# Engineering a Minibinder for an F5/8 Type C Domain-Containing Protein

The target was an F5/8 type C domain-containing protein from Hanamia caeni, possibly a single domain of it.

Target sequence: MIFFFLISAGAQAQSNNAGKIQIDNFRVSEIQNKINIGWSTNSGQATNYFEVQKSVDGKNFRTIAYVLGPDPAKPGCECFGCFDKKDSKTQISYYRLKHLDFNGGIQFSEIKMFALK

Starting minibinder: MNEKLRKLLKKLEEAVEEDDKEKIIETSREIRRTIIEEKIPLPSGILSAILEGKYGYNIVLDKEREVLSIHVYNSNEELIVYFEIPKSAWRQ

Here is the predicted structure of the unmutated complex.
Amino acid sequence: MIFFFLISAGAQAQSNNAGKIQIDNFRVSEIQNKINIGWSTNSGQATNYFEVQKSVDGKNFRTIAYVLGPDPAKPGCECFGCFDKKDSKTQISYYRLKHLDFNGGIQFSEIKMFALK
Amino acid sequence: MNEKLRKLLKKLEEAVEEDDKEKIIETSREIRRTIIEEKIPLPSGILSAILEGKYGYNIVLDKEREVLSIHVYNSNEELIVYFEIPKSAWRQ
Repeated sequence: MIFFFLISAGAQAQSNNAGKIQIDNFRVSEIQNKINIGWSTNSGQATNYFEVQKSVDGKNFRTIAYVLGPDPAKPGCECFGCFDKKDSKTQISYYRLKHLDFNGGIQFSEIKMFALK
Repeated sequence: MNEKLRKLLKKLEEAVEEDDKEKIIETSREIRRTIIEEKIPLPSGILSAILEGKYGYNIVLDKEREVLSIHVYNSNEELIVYFEIPKSAWRQ
């Protein structure tokens, strides 16, 4: 005999994800003596652009690049990226993404770290 | 470089300097339309693959390196080629 419970909280949680993008494969690595920052999404139609933001202390971020969304009518790869310069004076850099949709909605990614060897 | 694209890139840079989110959004839309509908600085073979949906691409306004870049990806999410346009070439 079980009941109940009916509180519909689960349904609200499900609808809370309906318009949010998924940022996948967010990675920071070195390629050809540059810092390569890459990621992908499953819904380029929701993306107007990303800001790539950088910090050297993990707390204060600044925008280093704007990455425009893909053309929604041409769905090849919904892939994004930019390069950053290596700075020999900076041992650790932190990166995050700021997503902007076409209505001004904002979402942040997790923070990724890049360390010089 | 296409004159319409050049003017839009300057407009985007100004919007970024002003932190004008609405203007950034509007200018980004115009840049994407212009790349597809007019001329873009991509080899024709790459452009054809993008239009066929075989490759993805992105436009990067890189503030730190002062370039505009076009990054092209295959269906496996691999960056296969990129093109950089120095700010000096589009600020004239």

The site consisted of target strands and adjoining loops. The binder's first strand paired with the target backbone from Ile64 to Leu68, its second helix lay across target Asn48, Tyr49 and Leu68, and its second strand met the target segment from Cys77 to Phe83.

All structures and binding outcomes here were computer predictions, not laboratory measurements. Each mutation was made in the best design so far, called the parent, and was carried forward only if predicted binding improved.

## Trial 1: E77M

Binder Glu77, in a loop, hydrogen-bonded to target Asn25 and Ser40 and rested against Cys77 and Cys79. Methionine was predicted to leave binding about the same. It kept the cysteine contacts without the hydrogen bonds, suggesting that those bonds contributed little net benefit.

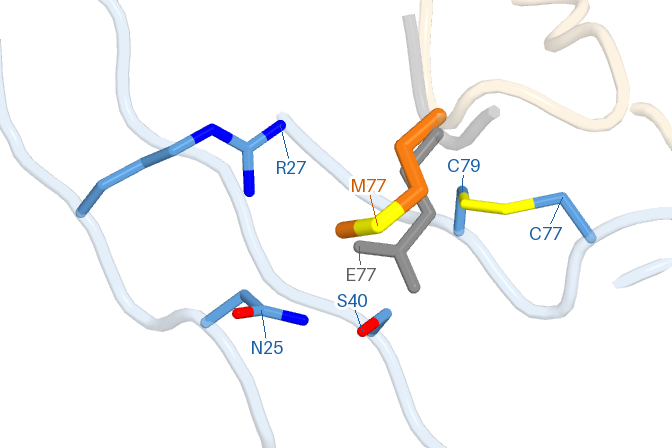
E77M, with the old side chain in gray, the new in orange, and target Asn25, Arg27, Ser40, Cys77 and Cys79 in blue. These views use one predicted model apiece and draw its polar contacts as dashes; the text goes by what most predictions agree on, which may be fewer bonds.

## Trial 2: S88D

Ser88, in the binder's fourth helix, had no lasting contact with the target. Predicted binding was essentially unchanged with aspartate, which likewise found no partner and probably lay too far away for its charge to matter.

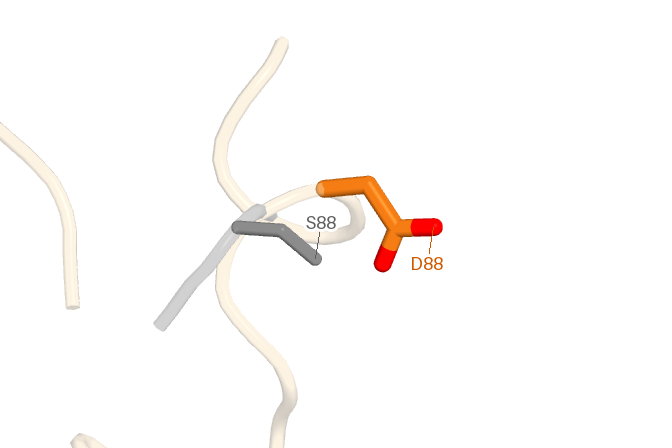
S88D, with no target residue near enough to draw.

## Trial 3: Y73W

On the binder's second strand, Tyr73 lay against target Cys77, Cys79 and Phe80 and hydrogen-bonded to the backbone of Phe80 and Gly81. Tryptophan made little difference to predicted binding. It retained the packing, extended it to target Gly81 and bonded instead to the Cys79 backbone, so one polar aromatic apparently could replace another.

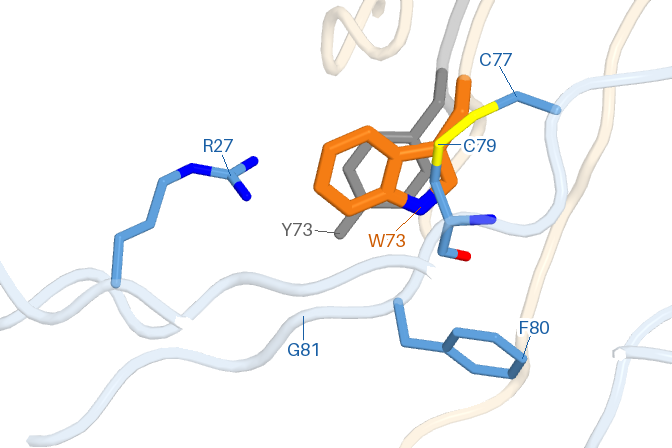
Y73W beside target Arg27, Cys77, Cys79, Phe80 and Gly81.

## Trial 4: I24V

Ile24, on the binder's second helix, touched target Tyr49. Shortening it to valine was predicted to be roughly neutral. Valine still reached that ring, which may explain the tolerance.

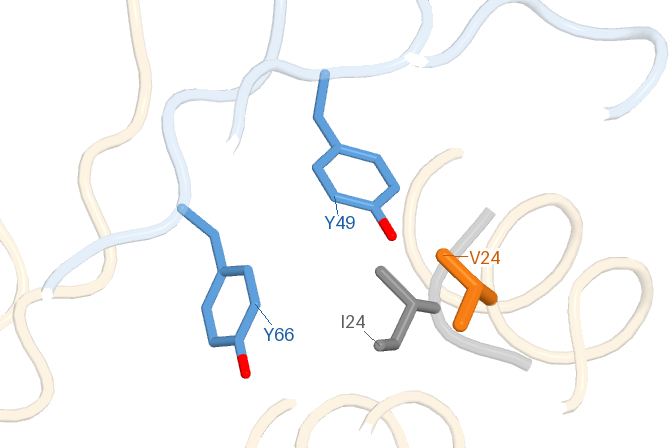
I24V with target Tyr49 and Tyr66.

## Trial 5: S28F

One helical turn along, binder Ser28 sat against target Leu68. Phenylalanine was predicted to impair binding severely, and the variant could not be placed reliably on the target. A bulky, rigid ring may not have fitted between helix and target.

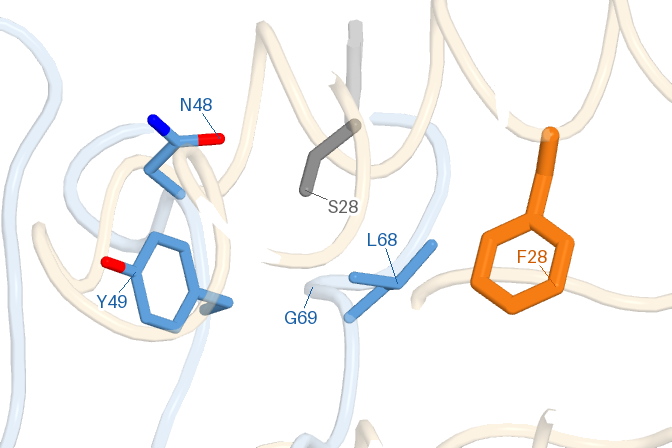
S28F laid onto the parent's pose, with target Asn48, Tyr49, Leu68 and Gly69.

## Trial 6: E77W

Binder Glu77, bonded to target Asn25 and Ser40 beside Cys77 and Cys79, was next replaced by tryptophan. This mutation was predicted to impair binding. The ring kept only the cysteine contacts, while the helical contacts shifted and binder Asp19 approached the like-charged target Glu51. Because methionine had shed the same hydrogen bonds harmlessly, bulk was the likelier cause.

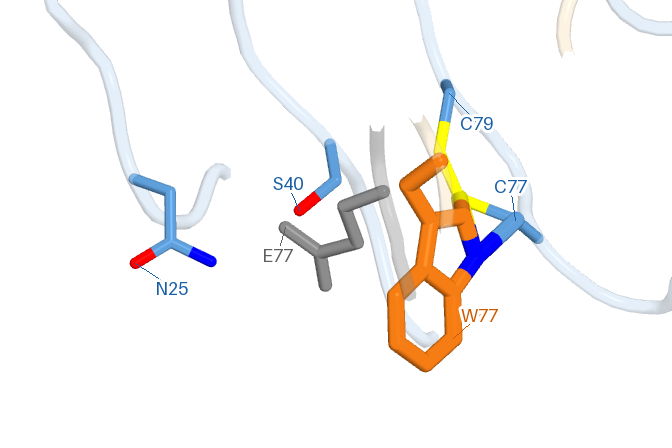
E77W near target Asn25, Ser40, Cys77 and Cys79.

## Trial 7: R32A

Arg32, on the binder's second helix, hydrogen-bonded to target Asn48 and leaned on Pro70 and Phe102. Truncation to alanine left predicted binding about level. Alanine made no persistent contact, but binder Ile25 reached target Tyr49 and binder Arg29 bonded to the backbone of target Ala46, possibly compensating.

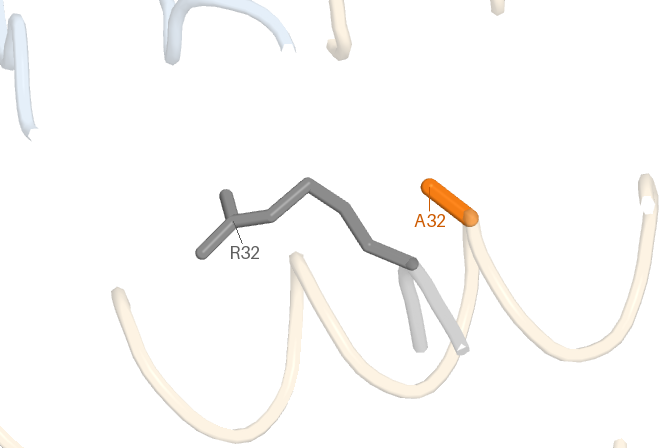
R32A, with the parent laid onto the new pose and no target residue close enough to show.

## Trial 8: Y73A

Alanine removed the ring of binder Tyr73, which engaged target Cys77, Cys79, Phe80 and Gly81. The change was predicted to impair binding greatly, and no dependable bound arrangement emerged. Together with the tolerance for tryptophan, this suggested that a large aromatic side chain here anchored the interface.

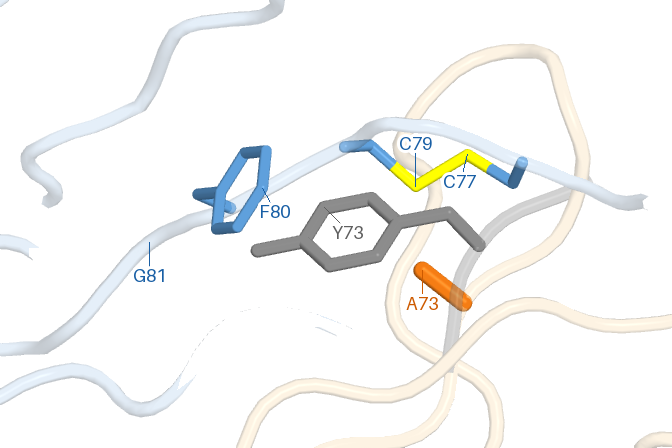
Y73A with target Cys77, Cys79, Phe80 and Gly81.

## Trial 9: D62L

Asp62, on the binder's first strand, only grazed target Ile64, Ala65 and Phe83. Leucine was predicted to impair binding. It brushed the same residues and target Cys82 without settling against them, so the added hydrophobic surface apparently bought little. These faint contacts did not explain the loss.

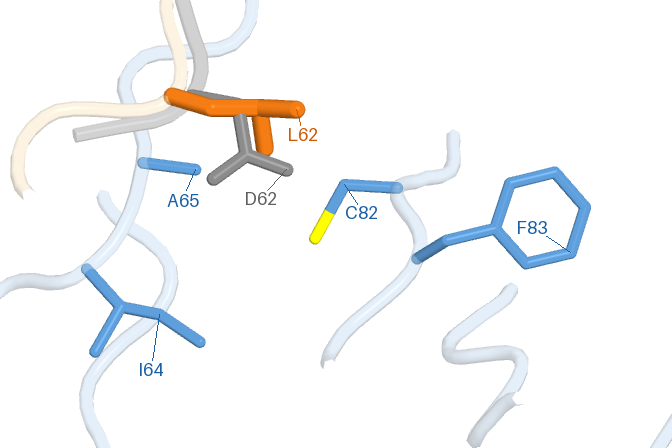
D62L facing target Ile64, Ala65, Cys82 and Phe83.

## Trial 10: I31F

Binder Ile31 contacted target Leu68 from the second helix. With phenylalanine, predicted binding hardly moved. The ring made no stable target contact, implying that the original one was dispensable.

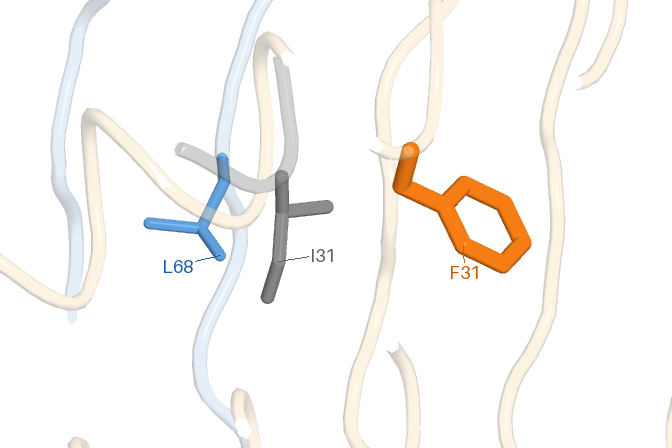
I31F and target Leu68.

## Trial 11: L51G

In the binder's third helix, Leu51 made glancing contact with target Lys74. Glycine was predicted neither to improve nor to impair binding appreciably. The contact disappeared, but had probably been too marginal to matter.

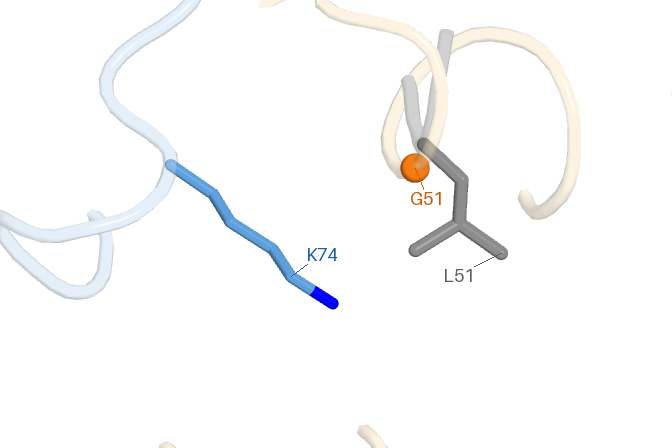
L51G and target Lys74.

## Trial 12: K63H

Binder Lys63, just beyond the first strand, paired with the backbone of target Ile64 and lay along Ile64 and Tyr66. Histidine at this position was predicted to impair binding. The backbone bond and tyrosine contact survived, but packing against target Ile64 did not. A short ring perhaps could not replace lysine's long, flexible hydrocarbon stem.

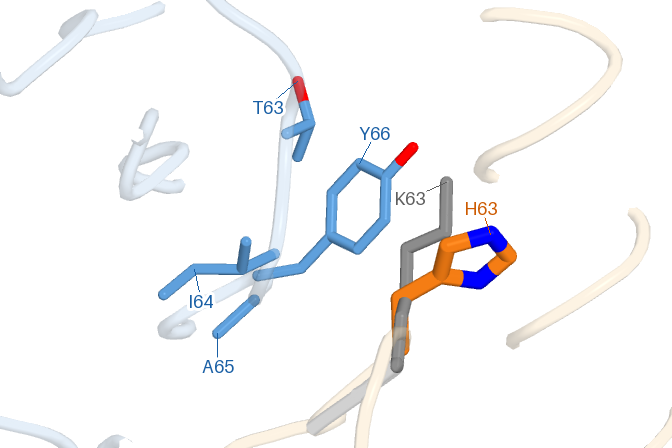
K63H alongside target Thr63, Ile64, Ala65 and Tyr66.

## Trial 13: K54T

Lys54, in a binder loop, skimmed target Gly76. Threonine had no appreciable effect on predicted binding. It made no regular target contact, consistent with a peripheral position.

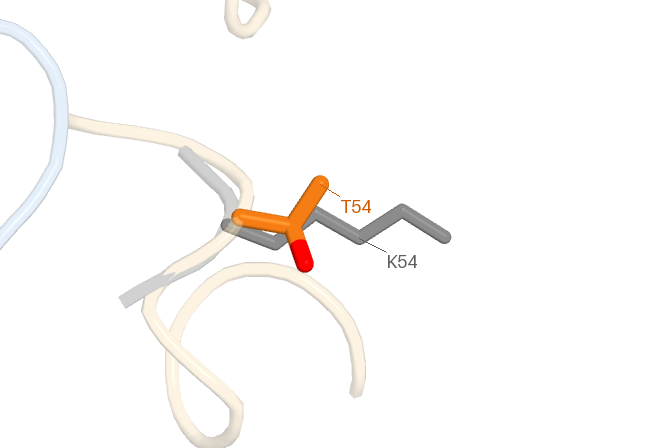
K54T, with no target residue within drawing range.

## Trial 14: I25A

Ile25, on the binder's second helix, pressed against the polar target Asn48. Alanine was predicted to improve binding, and this variant became the parent. Ala25 touched target Phe102, the backbone of binder Lys21 bonded to target Asn48, and target Asp71 gained a hydrogen bond from binder Tyr57 and a contact with binder Arg32. Removing a branched side chain may have let the helix settle more favorably.

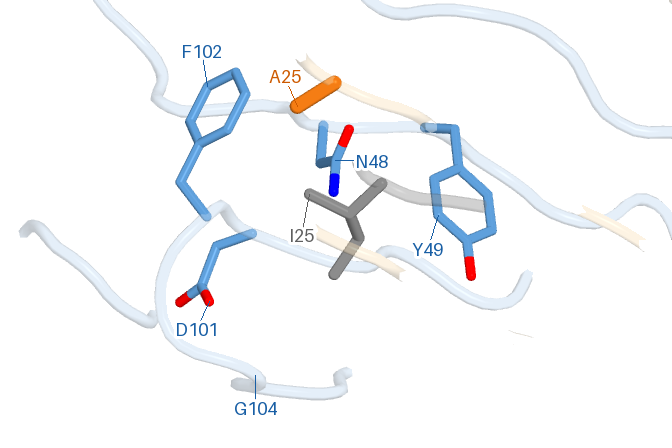
I25A among target Asn48, Tyr49, Asp101, Phe102 and Gly104.

## Trial 15: Y55S

Binder Tyr55, a loop residue, lightly touched target Pro75 and Gly76. Replacing it with serine was predicted to improve binding, and the mutation joined I25A in the parent. Serine itself only grazed target Gly76, but the backbone of binder Ile50 gained a hydrogen bond to target Lys74, and binder Glu64 paired with the backbone of target Ile64. The benefit was probably indirect, through a repositioning that outweighed losses such as the bond from binder Tyr73 to target Phe80.

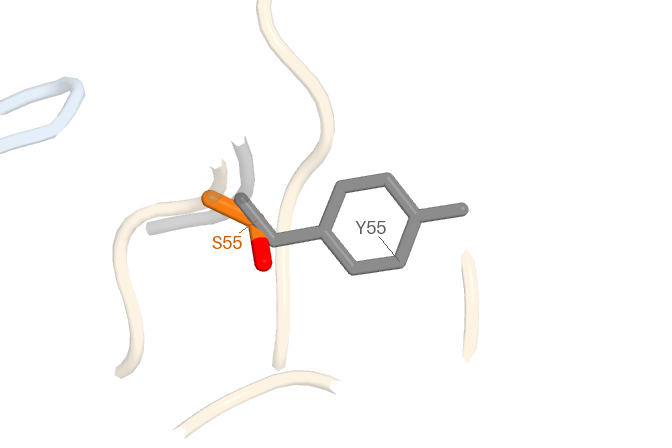
Y55S, with no target residue close enough to appear.

## Trial 16: S28M

In this parent, binder Ser28 only just reached target Leu68. Methionine was predicted to improve binding and was carried forward. It nestled against target Tyr66 and Leu68, while binder Leu12 and Val16 lost their contacts with that patch and binder Lys21 gained a salt bridge to target Glu51. A flexible hydrophobic chain plausibly fitted where phenylalanine had not, although the two were tested in different parents.

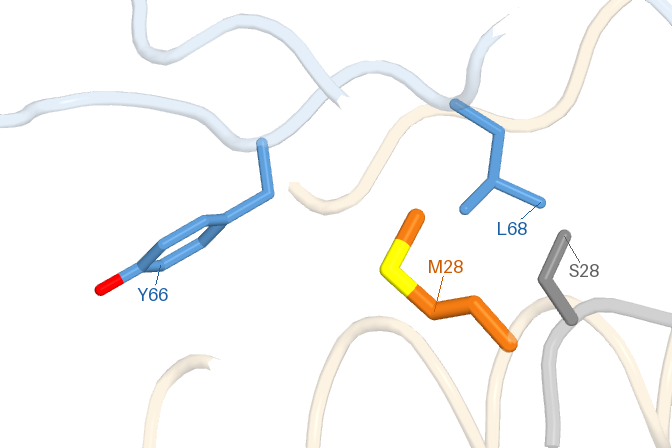
S28M beside target Tyr66 and Leu68.

## Trial 17: I50T

Ile50, in the binder's third helix, had slight contact with target Lys74. Threonine was predicted to impair binding, so the parent was retained. The slight contact persisted, but binder Tyr57 lost its hydrogen bond and packing with target Asp71. Isoleucine may have helped hold that tyrosine in place.

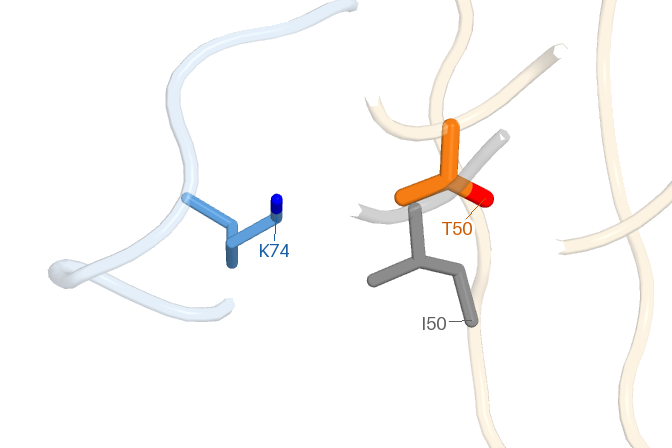
I50T and target Lys74.

## The final design and the target's preferences

The best design combined I25A, Y55S and S28M, and was predicted to bind far better than the starting minibinder.

Final sequence: MNEKLRKLLKKLEEAVEEDDKEKIAETMREIRRTIIEEKIPLPSGILSAILEGKSGYNIVLDKEREVLSIHVYNSNEELIVYFEIPKSAWRQ

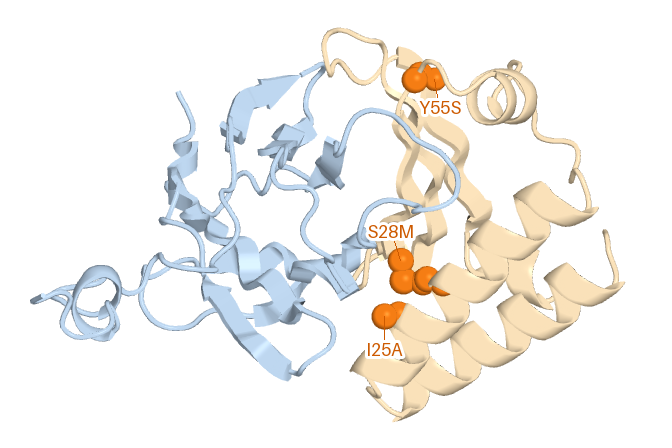
The final complex, with the target pale blue, the binder pale orange and the side chains changed from the start as orange spheres.

The predictions favored a binder whose Ile59, Leu61 and Lys63 paired with the backbone of target Leu68, Tyr66 and Ile64. Around that pairing, they favored tyrosine or tryptophan at binder position 73 against target Cys77, Cys79 and Phe80, and a flexible hydrophobic residue at binder position 28 against target Tyr66 and Leu68. Elsewhere in the binder, they preferred small residues at 25 and 55, a long side chain at 63 and isoleucine at 50.

The binder changes to avoid, according to the predictions, were removing the ring at 73 and introducing phenylalanine at 28, threonine at 50, leucine at 62, histidine at 63 or tryptophan at 77. The side-chain hydrogen bonds of binder Arg32 and Glu77 appeared expendable, suggesting that this surface rewarded a close fit more than those polar contacts.